# Binder mutations against an ArsR/SmtB family transcription factor

The target is an ArsR/SmtB family transcription factor from Aeromicrobium wangtongii.

Target sequence: MSNADQQDPPSPPATPAPGEPLDWVGTFGLLSDPTRMKILLAIHDRPDSAVFELAEATALPTNTVTQALRTLHHAGVVSVRREGRYRRWTLAQEAAHQLLHHISDPPAAAHGQ

Starting minibinder: PPPDSPSDRAIRRRARRLFRRMMRIAADQQGYAGDPELIERAERGMRPVFERMLREALRENRRRRQ

The predicted pose of the binder on its target:
Amino acid sequence: MSNADQQDPPSPPATPAPGEPLDWVGTFGLLSDPTRMKILLAIHDRPDSAVFELAEATALPTNTVTQALRTLHHAGVVSVRREGRYRRWTLAQEAAHQLLHHISDPPAAAHGQ
Amino acid sequence: PPPDSPSDRAIRRRARRLFRRMMRIAADQQGYAGDPELIERAERGMRPVFERMLREALRENRRRRQ
Repeated sequence: MSNADQQDPPSPPATPAPGEPLDWVGTFGLLSDPTRMKILLAIHDRPDSAVFELAEATALPTNTVTQALRTLHHAGVVSVRREGRYRRWTLAQEAAHQLLHHISDPPAAAHGQ
Repeated sequence: PPPDSPSDRAIRRRARRLFRRMMRIAADQQGYAGDPELIERAERGMRPVFERMLREALRENRRRRQ
């Protein structure tokens, strides 16, 4: 992440150095966690959600959601923007977006196509 | 582009295992874990995305080792 000029954002993720082997393992590990998967699916269903909306949608404590979002943000899977006094979260990684789309896409019919 | 080393092949096997775990978690949370045809369709659609991510991860891993 590039720091936007002279601001001191509350969580400026230093974009992880590209090419670190632990980053790809960490990325798949992040997606292989039930709590993070719930949160990612909720963001996919309703982009630009605030933490309290995600906590309601996932039935998770807000602290759990906040901590998961910080982890996902550091890994580049989600992004955040400030809107008033709320932070709104959306998917930032095209691969994650396509992955969650295929997971959540409604089946065509009960007979599985 | 260099050919796969033995460690590259090990990374691919581990990544596939993690991908299958992720797909199982997703099927459970989306309610189609008992439908093998829906699981297979979701995995097939996801495979190109998964392989792109894997290629990028392998390139990053090789750069870091050098």

All structures and binding effects here are computed predictions, not measurements.

## 1. A15R+R41Q

The baseline, the best design so far, is initially the starting binder, which has no reliable placement on the target. What is the net effect of A15R in its first helix and R41Q in its second?

A net loss in predicted binding. Moving a positive charge between helices leaves the placement uncertain, so contacts cannot explain the loss.

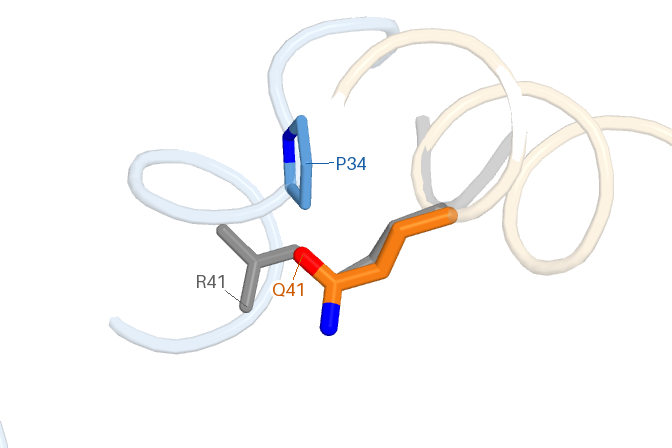
R41Q near target P34, with the old binder overlaid on the new pose, the old side chain gray, the new one orange and target residues blue. The close-ups each come from a single predicted structure, whose polar contacts are dashed; the text counts only contacts that most of the models share.

## 2. A26E+Y32H

What happens to affinity when A26E enters the binder's first helix and Y32H its connecting loop?

Predicted affinity falls. Both positions become more polar, but without a credible complex neither can be blamed.

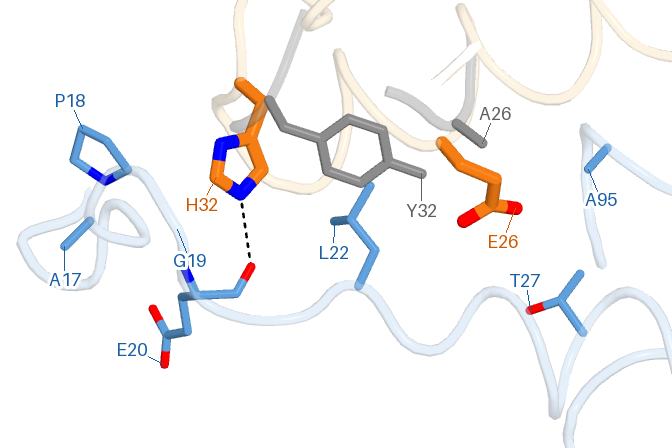
A26E+Y32H near target residues including E20, L22 and T27, with the old binder overlaid on the new pose.

## 3. A26M+V49R+N61M

Tighter or looser binding after A26M in the first helix and V49R+N61M in the second?

Looser, by prediction. All three side chains grow, and the mutant still finds no definite site.

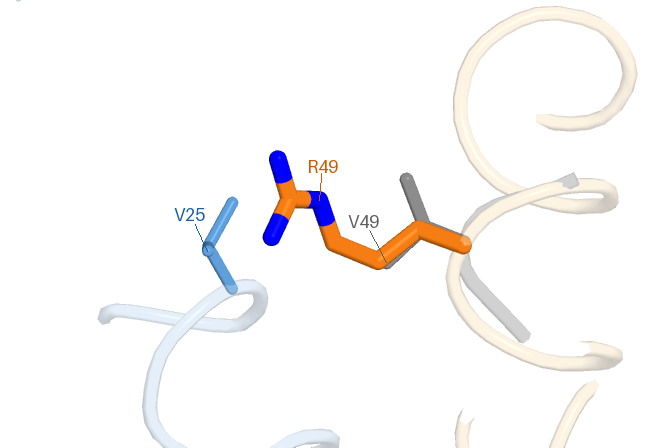
V49R near target V25, with the old binder overlaid on the new pose.

## 4. M23K+F50L

Would M23K+F50L, one mutation in each helix, hurt how this binder sticks to the target?

Yes, it is predicted to hurt. Both reduce hydrophobic surface, which may matter, though the pose is too uncertain to say.

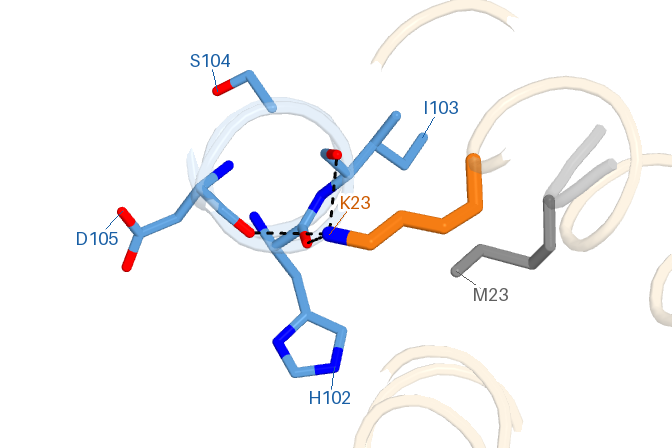
M23K beside target H102, I103, S104 and D105.

## 5. A15I+A42I+M46E

If we make A15I in the first helix and A42I+M46E in the second, do we lose affinity?

Yes, computed affinity falls. Adding branched side chains and a negative charge produces no trustworthy interface to interpret.

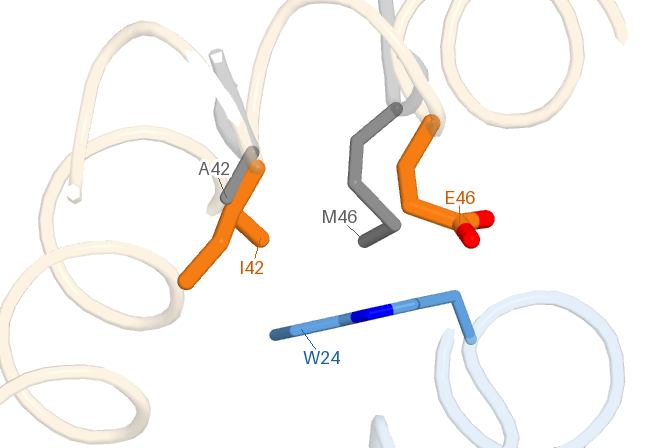
M46E and A42I near target W24, with the old binder overlaid on the new pose.

## 6. Y32P+L38F+L54I

What is the net effect of Y32P in the loop together with L38F+L54I in the second helix?

A net loss in modelled binding. Proline restricts the loop backbone, but with the placement still unresolved the cause is unknown.

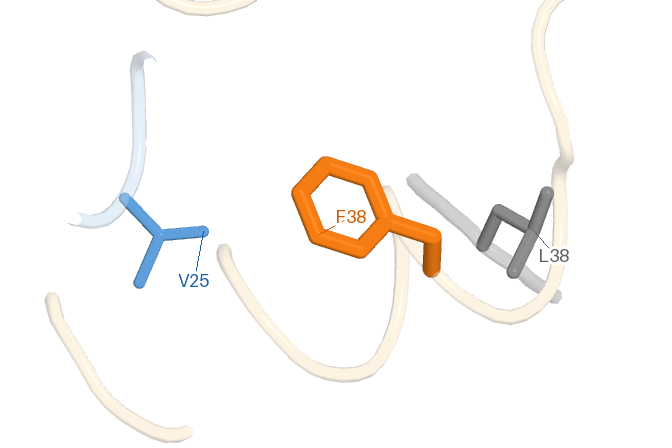
L38F near target V25, with the old binder overlaid on the new pose.

## 7. R64L

What happens to affinity when R64L removes a charge near the end of the second helix?

Predicted affinity holds about steady. The leucine brings no convincing pose and is not kept.

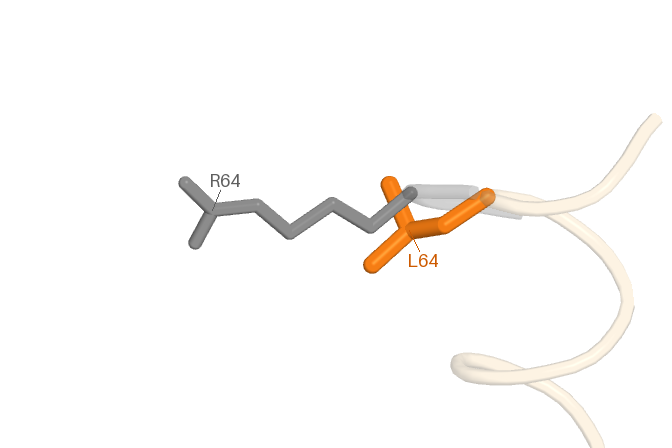
R64L, with the old binder overlaid on the new pose and no target residue close enough to draw.

## 8. E37K

Tighter or looser binding after E37K reverses a charge early in the second helix?

Neither, really, in the prediction. The placement remains doubtful, and the starting binder is still the baseline.

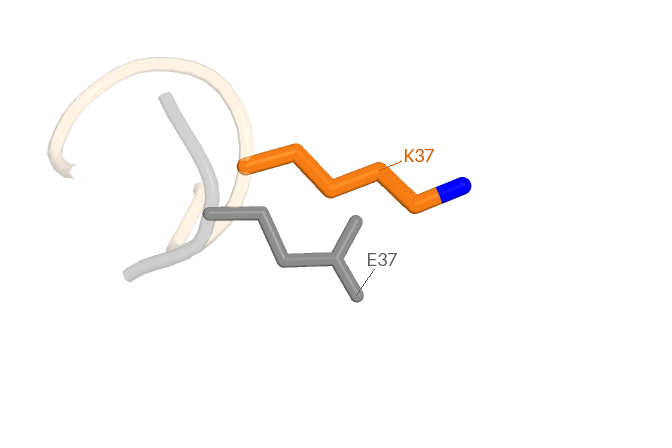
E37K, with the old binder overlaid on the new pose and no target residue close enough to draw.

## 9. M46G

Binder M46, in the second helix, has no dependable contacts. Would M46G hurt binding?

No, it is predicted to help greatly, and this mutant becomes the baseline. The binder now adopts a defined pose, with G46 just grazing target L99 and H102.

So light a contact is unlikely to supply the gain itself. Removing the side chain may let the helix approach the target, or let the binder's helices settle differently. That would fit mutant 5, where a long glutamate here, among other mutations, gives no defined pose.

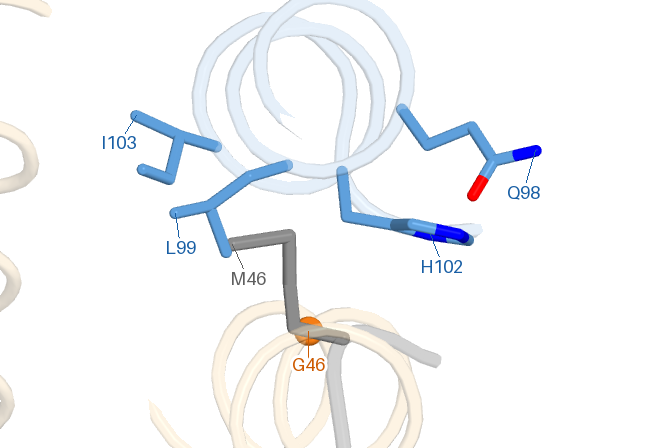
M46G beside target Q98, L99, H102 and I103.

## 10. I11L+A26F

In the binder's first helix, I11 brushes target V25, and A26 rests against target M37 and I103. If we make I11L+A26F, do we lose affinity?

Yes, predicted affinity falls sharply. L11 sits more fully on target V25, and F26 reaches target L41, I103 and S104. However, binder Q30 loses its contact with target L41 and its hydrogen bond to the S104 backbone, while binder A15 leaves target F28. The ring may displace its neighbours, although the two mutations are not tested separately.

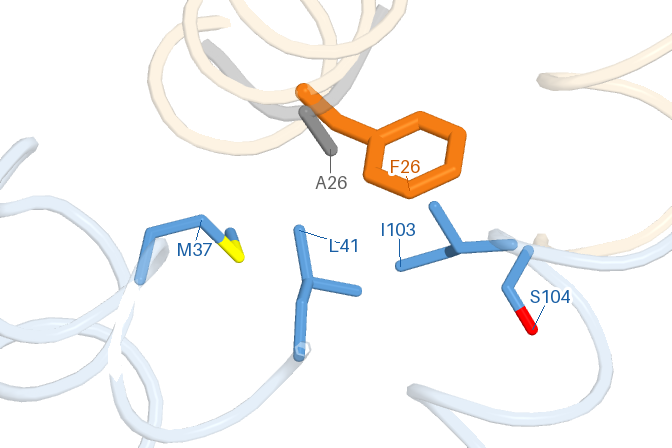
A26F beside target M37, L41, I103 and S104.

## 11. M22I+Q30I+R52A

Binder M22 lies among target L31, M37, L99 and I103. Binder Q30 touches target L41 and S104, hydrogen bonding to the latter's backbone, and binder R52 hydrogen bonds to target Q98. What is the net effect of M22I+Q30I+R52A?

A large net loss in predicted binding. I22 keeps target L31 but trades its other partners for F28 and S32. I30 meets target L41 and I103 without a hydrogen bond, and A52 makes no lasting contact. Binder L18 and Q29 also lose hydrogen bonds. Shorter reach and lost polar anchors could both contribute.

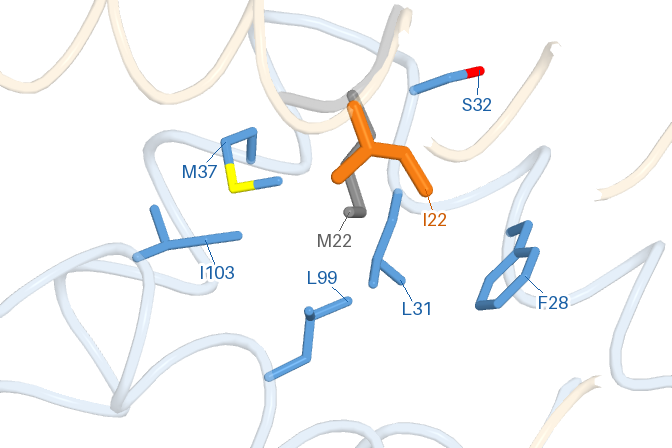
M22I among target F28, L31, S32, M37, L99 and I103.

## 12. A26M+R41T

Binder A26 touches target M37 and I103, while binder R41 leans on target P107. What happens to affinity with A26M+R41T?

Predicted affinity drops steeply, and the binder loses its defined pose. As with phenylalanine, position 26 may lack room for methionine, though R41T could share responsibility.

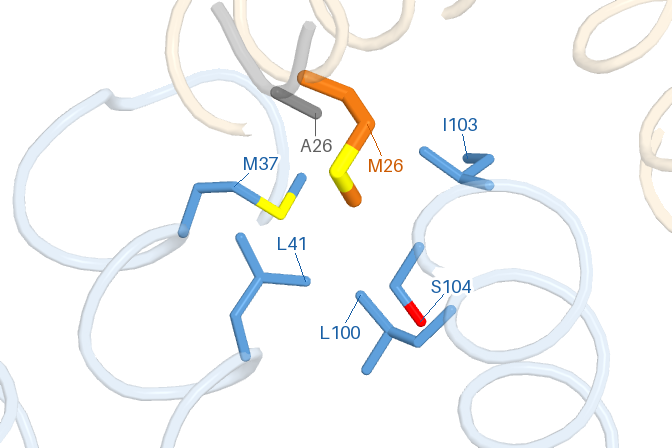
A26M beside target M37, L41, L100, I103 and S104.

## 13. Q29R+R41K+F50N

Binder Q29 touches target M37 and hydrogen bonds to the backbone of target P34 and K38. Binder R41 and F50 contact target P107 and F28, respectively. Tighter or looser after Q29R+R41K+F50N?

Much looser, by prediction, with no reliable placement left. Asparagine cannot reproduce the aromatic contact of F50, and arginine may be unwelcome near the positive target K38. Neither explanation is tested alone.

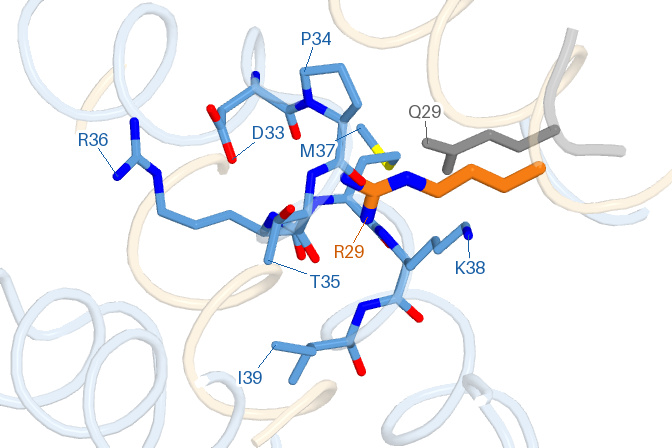
Q29R near target P34, M37 and K38, with the mutant overlaid on the earlier design's pose.

## 14. Q29L+Q30V+Y32F

Binder Q29, Q30 and Y32 all hydrogen bond to target backbone: Q29 at P34 and K38, Q30 at S104, and Y32 at I103. Y32 also touches target P106. Would Q29L+Q30V+Y32F hurt binding?

Yes, it is predicted to hurt badly. L29 contacts target M37, K38 and L41, V30 touches L41, and F32 stays on P106, but none of these side chains can hydrogen bond. Binder A15 and M22 also slip off target F28 and I103, respectively. Hydrophobic contact seems a poor substitute where target backbone groups need polar partners.

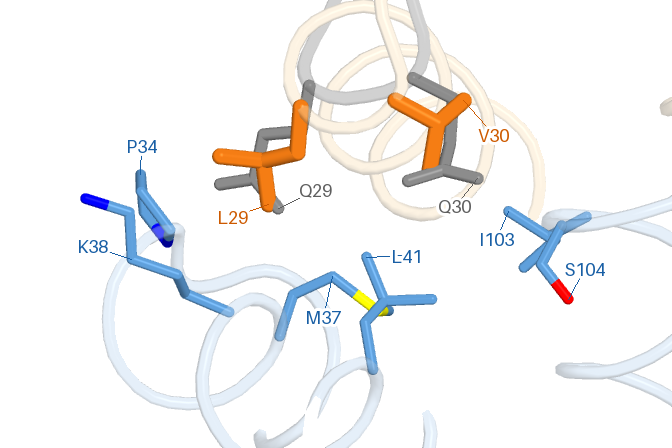
Q29L and Q30V near target P34, M37, K38, L41, I103 and S104.

## 15. A15L+L18Y

In the first helix, binder A15 touches target F28. Binder L18 lies against target F28 and G29, and its backbone hydrogen bonds to target S32. If we make A15L+L18Y, do we lose affinity?

No, we gain predicted affinity, and both mutations join the baseline. L15 spans target V25 and F28, Y18 preserves the leucine's contacts, and binder I11 settles onto V25. Fuller coverage of this hydrophobic patch probably outweighs the contacts that binder R41 and M53 lose with target P107 and L99.

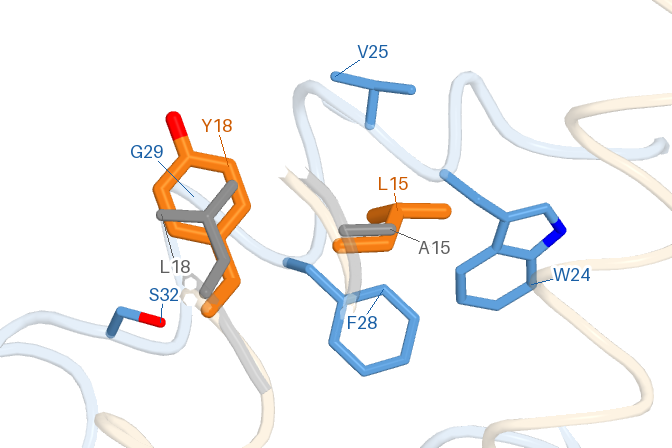
L18Y and A15L beside target W24, V25, F28, G29 and S32.

## 16. Q29D+Q30K

Binder Q29 and Q30 still hydrogen bond to the target's backbone, with Q29 touching target M37 and K38, and Q30 touching L41 and S104. What is the net effect of Q29D+Q30K?

A net gain in predicted binding, giving a new baseline. The glutamines' hydrogen bonds disappear, as does that of binder Y18. Instead, D29 contacts target L41, while K30 retains L41 and S104 and forms a salt bridge with target D45. Binder F19 also gains target L99.

Those hydrogen bonds are therefore replaceable. Unlike the hydrophobic substitutes at position 30, lysine offers a charged tip as well as a nonpolar stem, which may compensate. The share due to D29 is unknown.

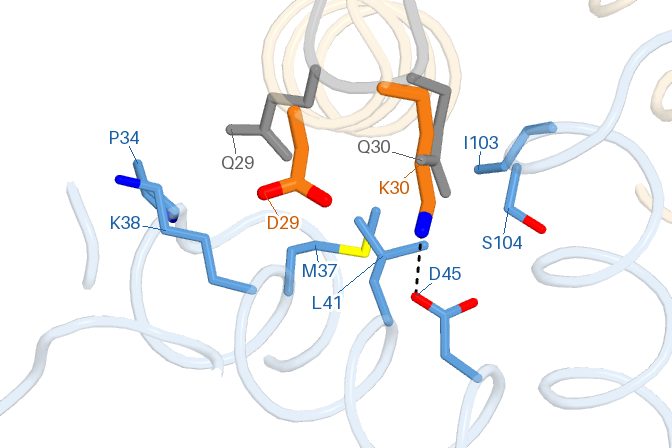
Q30K and Q29D near target M37, K38, L41, D45 and S104.

## 17. A26W+R64F

Binder A26 now rests on target I103, and binder R64 has no persistent partner. What happens to affinity with A26W+R64F?

Predicted affinity falls heavily, and the pose becomes uncertain. Crowding by tryptophan is the likelier cause, since position 64 lies outside the interface and every mutant enlarging A26 has fared worse, though always alongside other mutations.

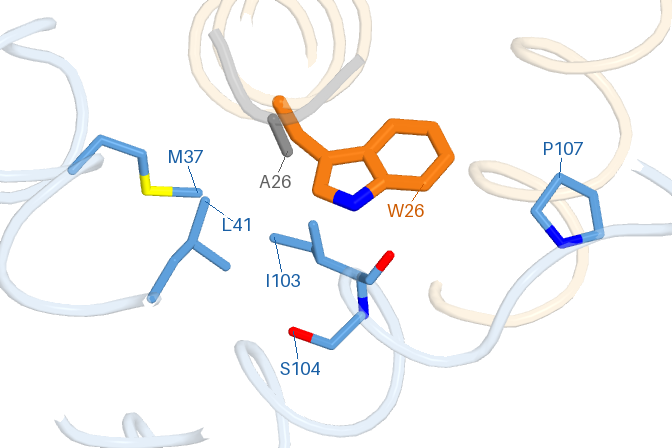
A26W beside target M37, L41, I103, S104 and P107.

## 18. M23L+M53T+E56S

Binder M23 touches target I103. On the second helix, binder M53 contacts target W24, F28 and A95, and binder E56 contacts W24. Tighter or looser after M23L+M53T+E56S?

Tighter, by prediction, and all three mutations are kept. L23 stays on target I103, T53 retains W24 and F28, and S56 only skims W24. Binder Y18 gains target V25 and recovers its backbone hydrogen bond to S32. The mutated residues add no partners, so the benefit may be indirect, with smaller side chains letting the binder seat better.

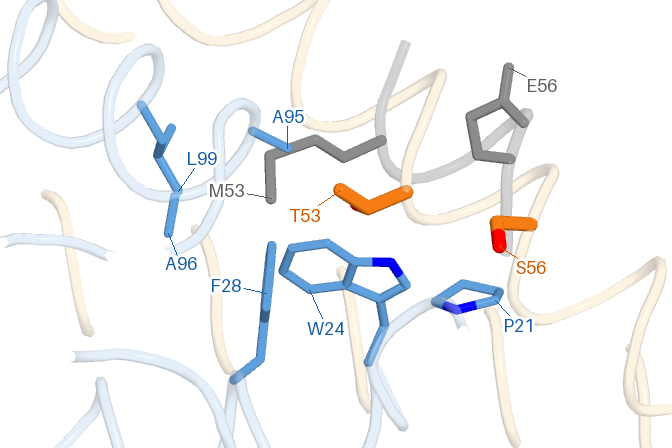
M53T and E56S near target P21, W24, F28, A95 and L99.

## 19. Y18V+V49T

Binder Y18 covers target V25, F28, G29 and S32, while binder V49 sits against target A95 and Q98. Would Y18V+V49T hurt binding?

Yes, it is predicted to hurt severely, and no dependable pose remains. Valine has less reach than leucine or tyrosine and is less suited to a helix, while threonine puts a hydroxyl where a methyl was. Either could undermine the fit.

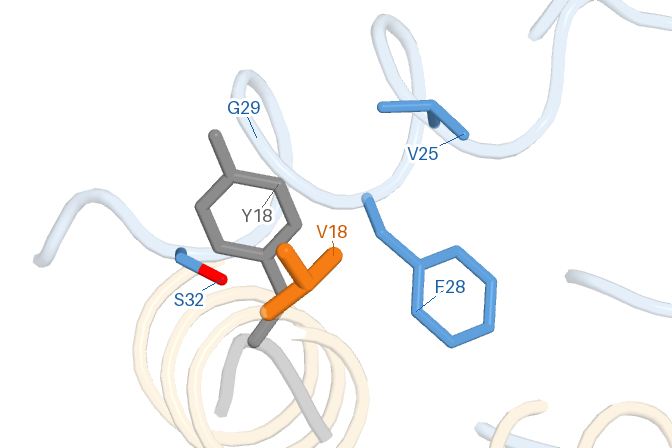
Y18V near target V25, F28, G29 and S32, with the mutant overlaid on the earlier design's pose.

## What the predictions favor

The best design is mutant 18, carrying A15L+L18Y+M23L+Q29D+Q30K+M46G+M53T+E56S. Its predicted binding is far better than the starting binder's, and its interface is confidently modelled.

Final sequence: PPPDSPSDRAIRRRLRRYFRRMLRIAADDKGYAGDPELIERAERGGRPVFERTLRSALRENRRRRQ

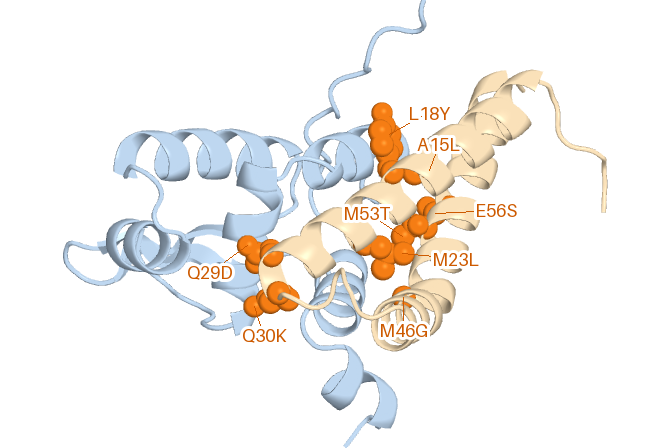
The whole final complex, with the target pale blue, the binder pale orange and side chains that differ from the start as orange spheres.

The predictions favor a largely hydrophobic face. Binder I11, L15, Y18, F50 and T53 cover the target's W24, V25 and F28 patch, with substantial side chains preferred at 15 and 18 and a compact one sufficient at 53. Flexible binder M22 reaches across target F28, L31, S32, M37 and L99. Binder F19, L23, I25 and V49 extend the nonpolar contact to target L99, I103, M37 and A95, respectively.

Around that face, the modelled interface favors specific polar partners: binder K30 for target D45, Y32 for the backbone of target I103, and R52 for target Q98.

It also seems to need room. Glycine at binder position 46 is the only mutation shown to improve predicted binding on its own, and alanine is favored at 26. The other preferences rest on modelled contacts and combined mutations. With that caution, the predictions argue against bulk at 26 or 46, shorter branched residues at 18 or 22, a polar residue at 50, and making 29, 30 and 32 all hydrophobic.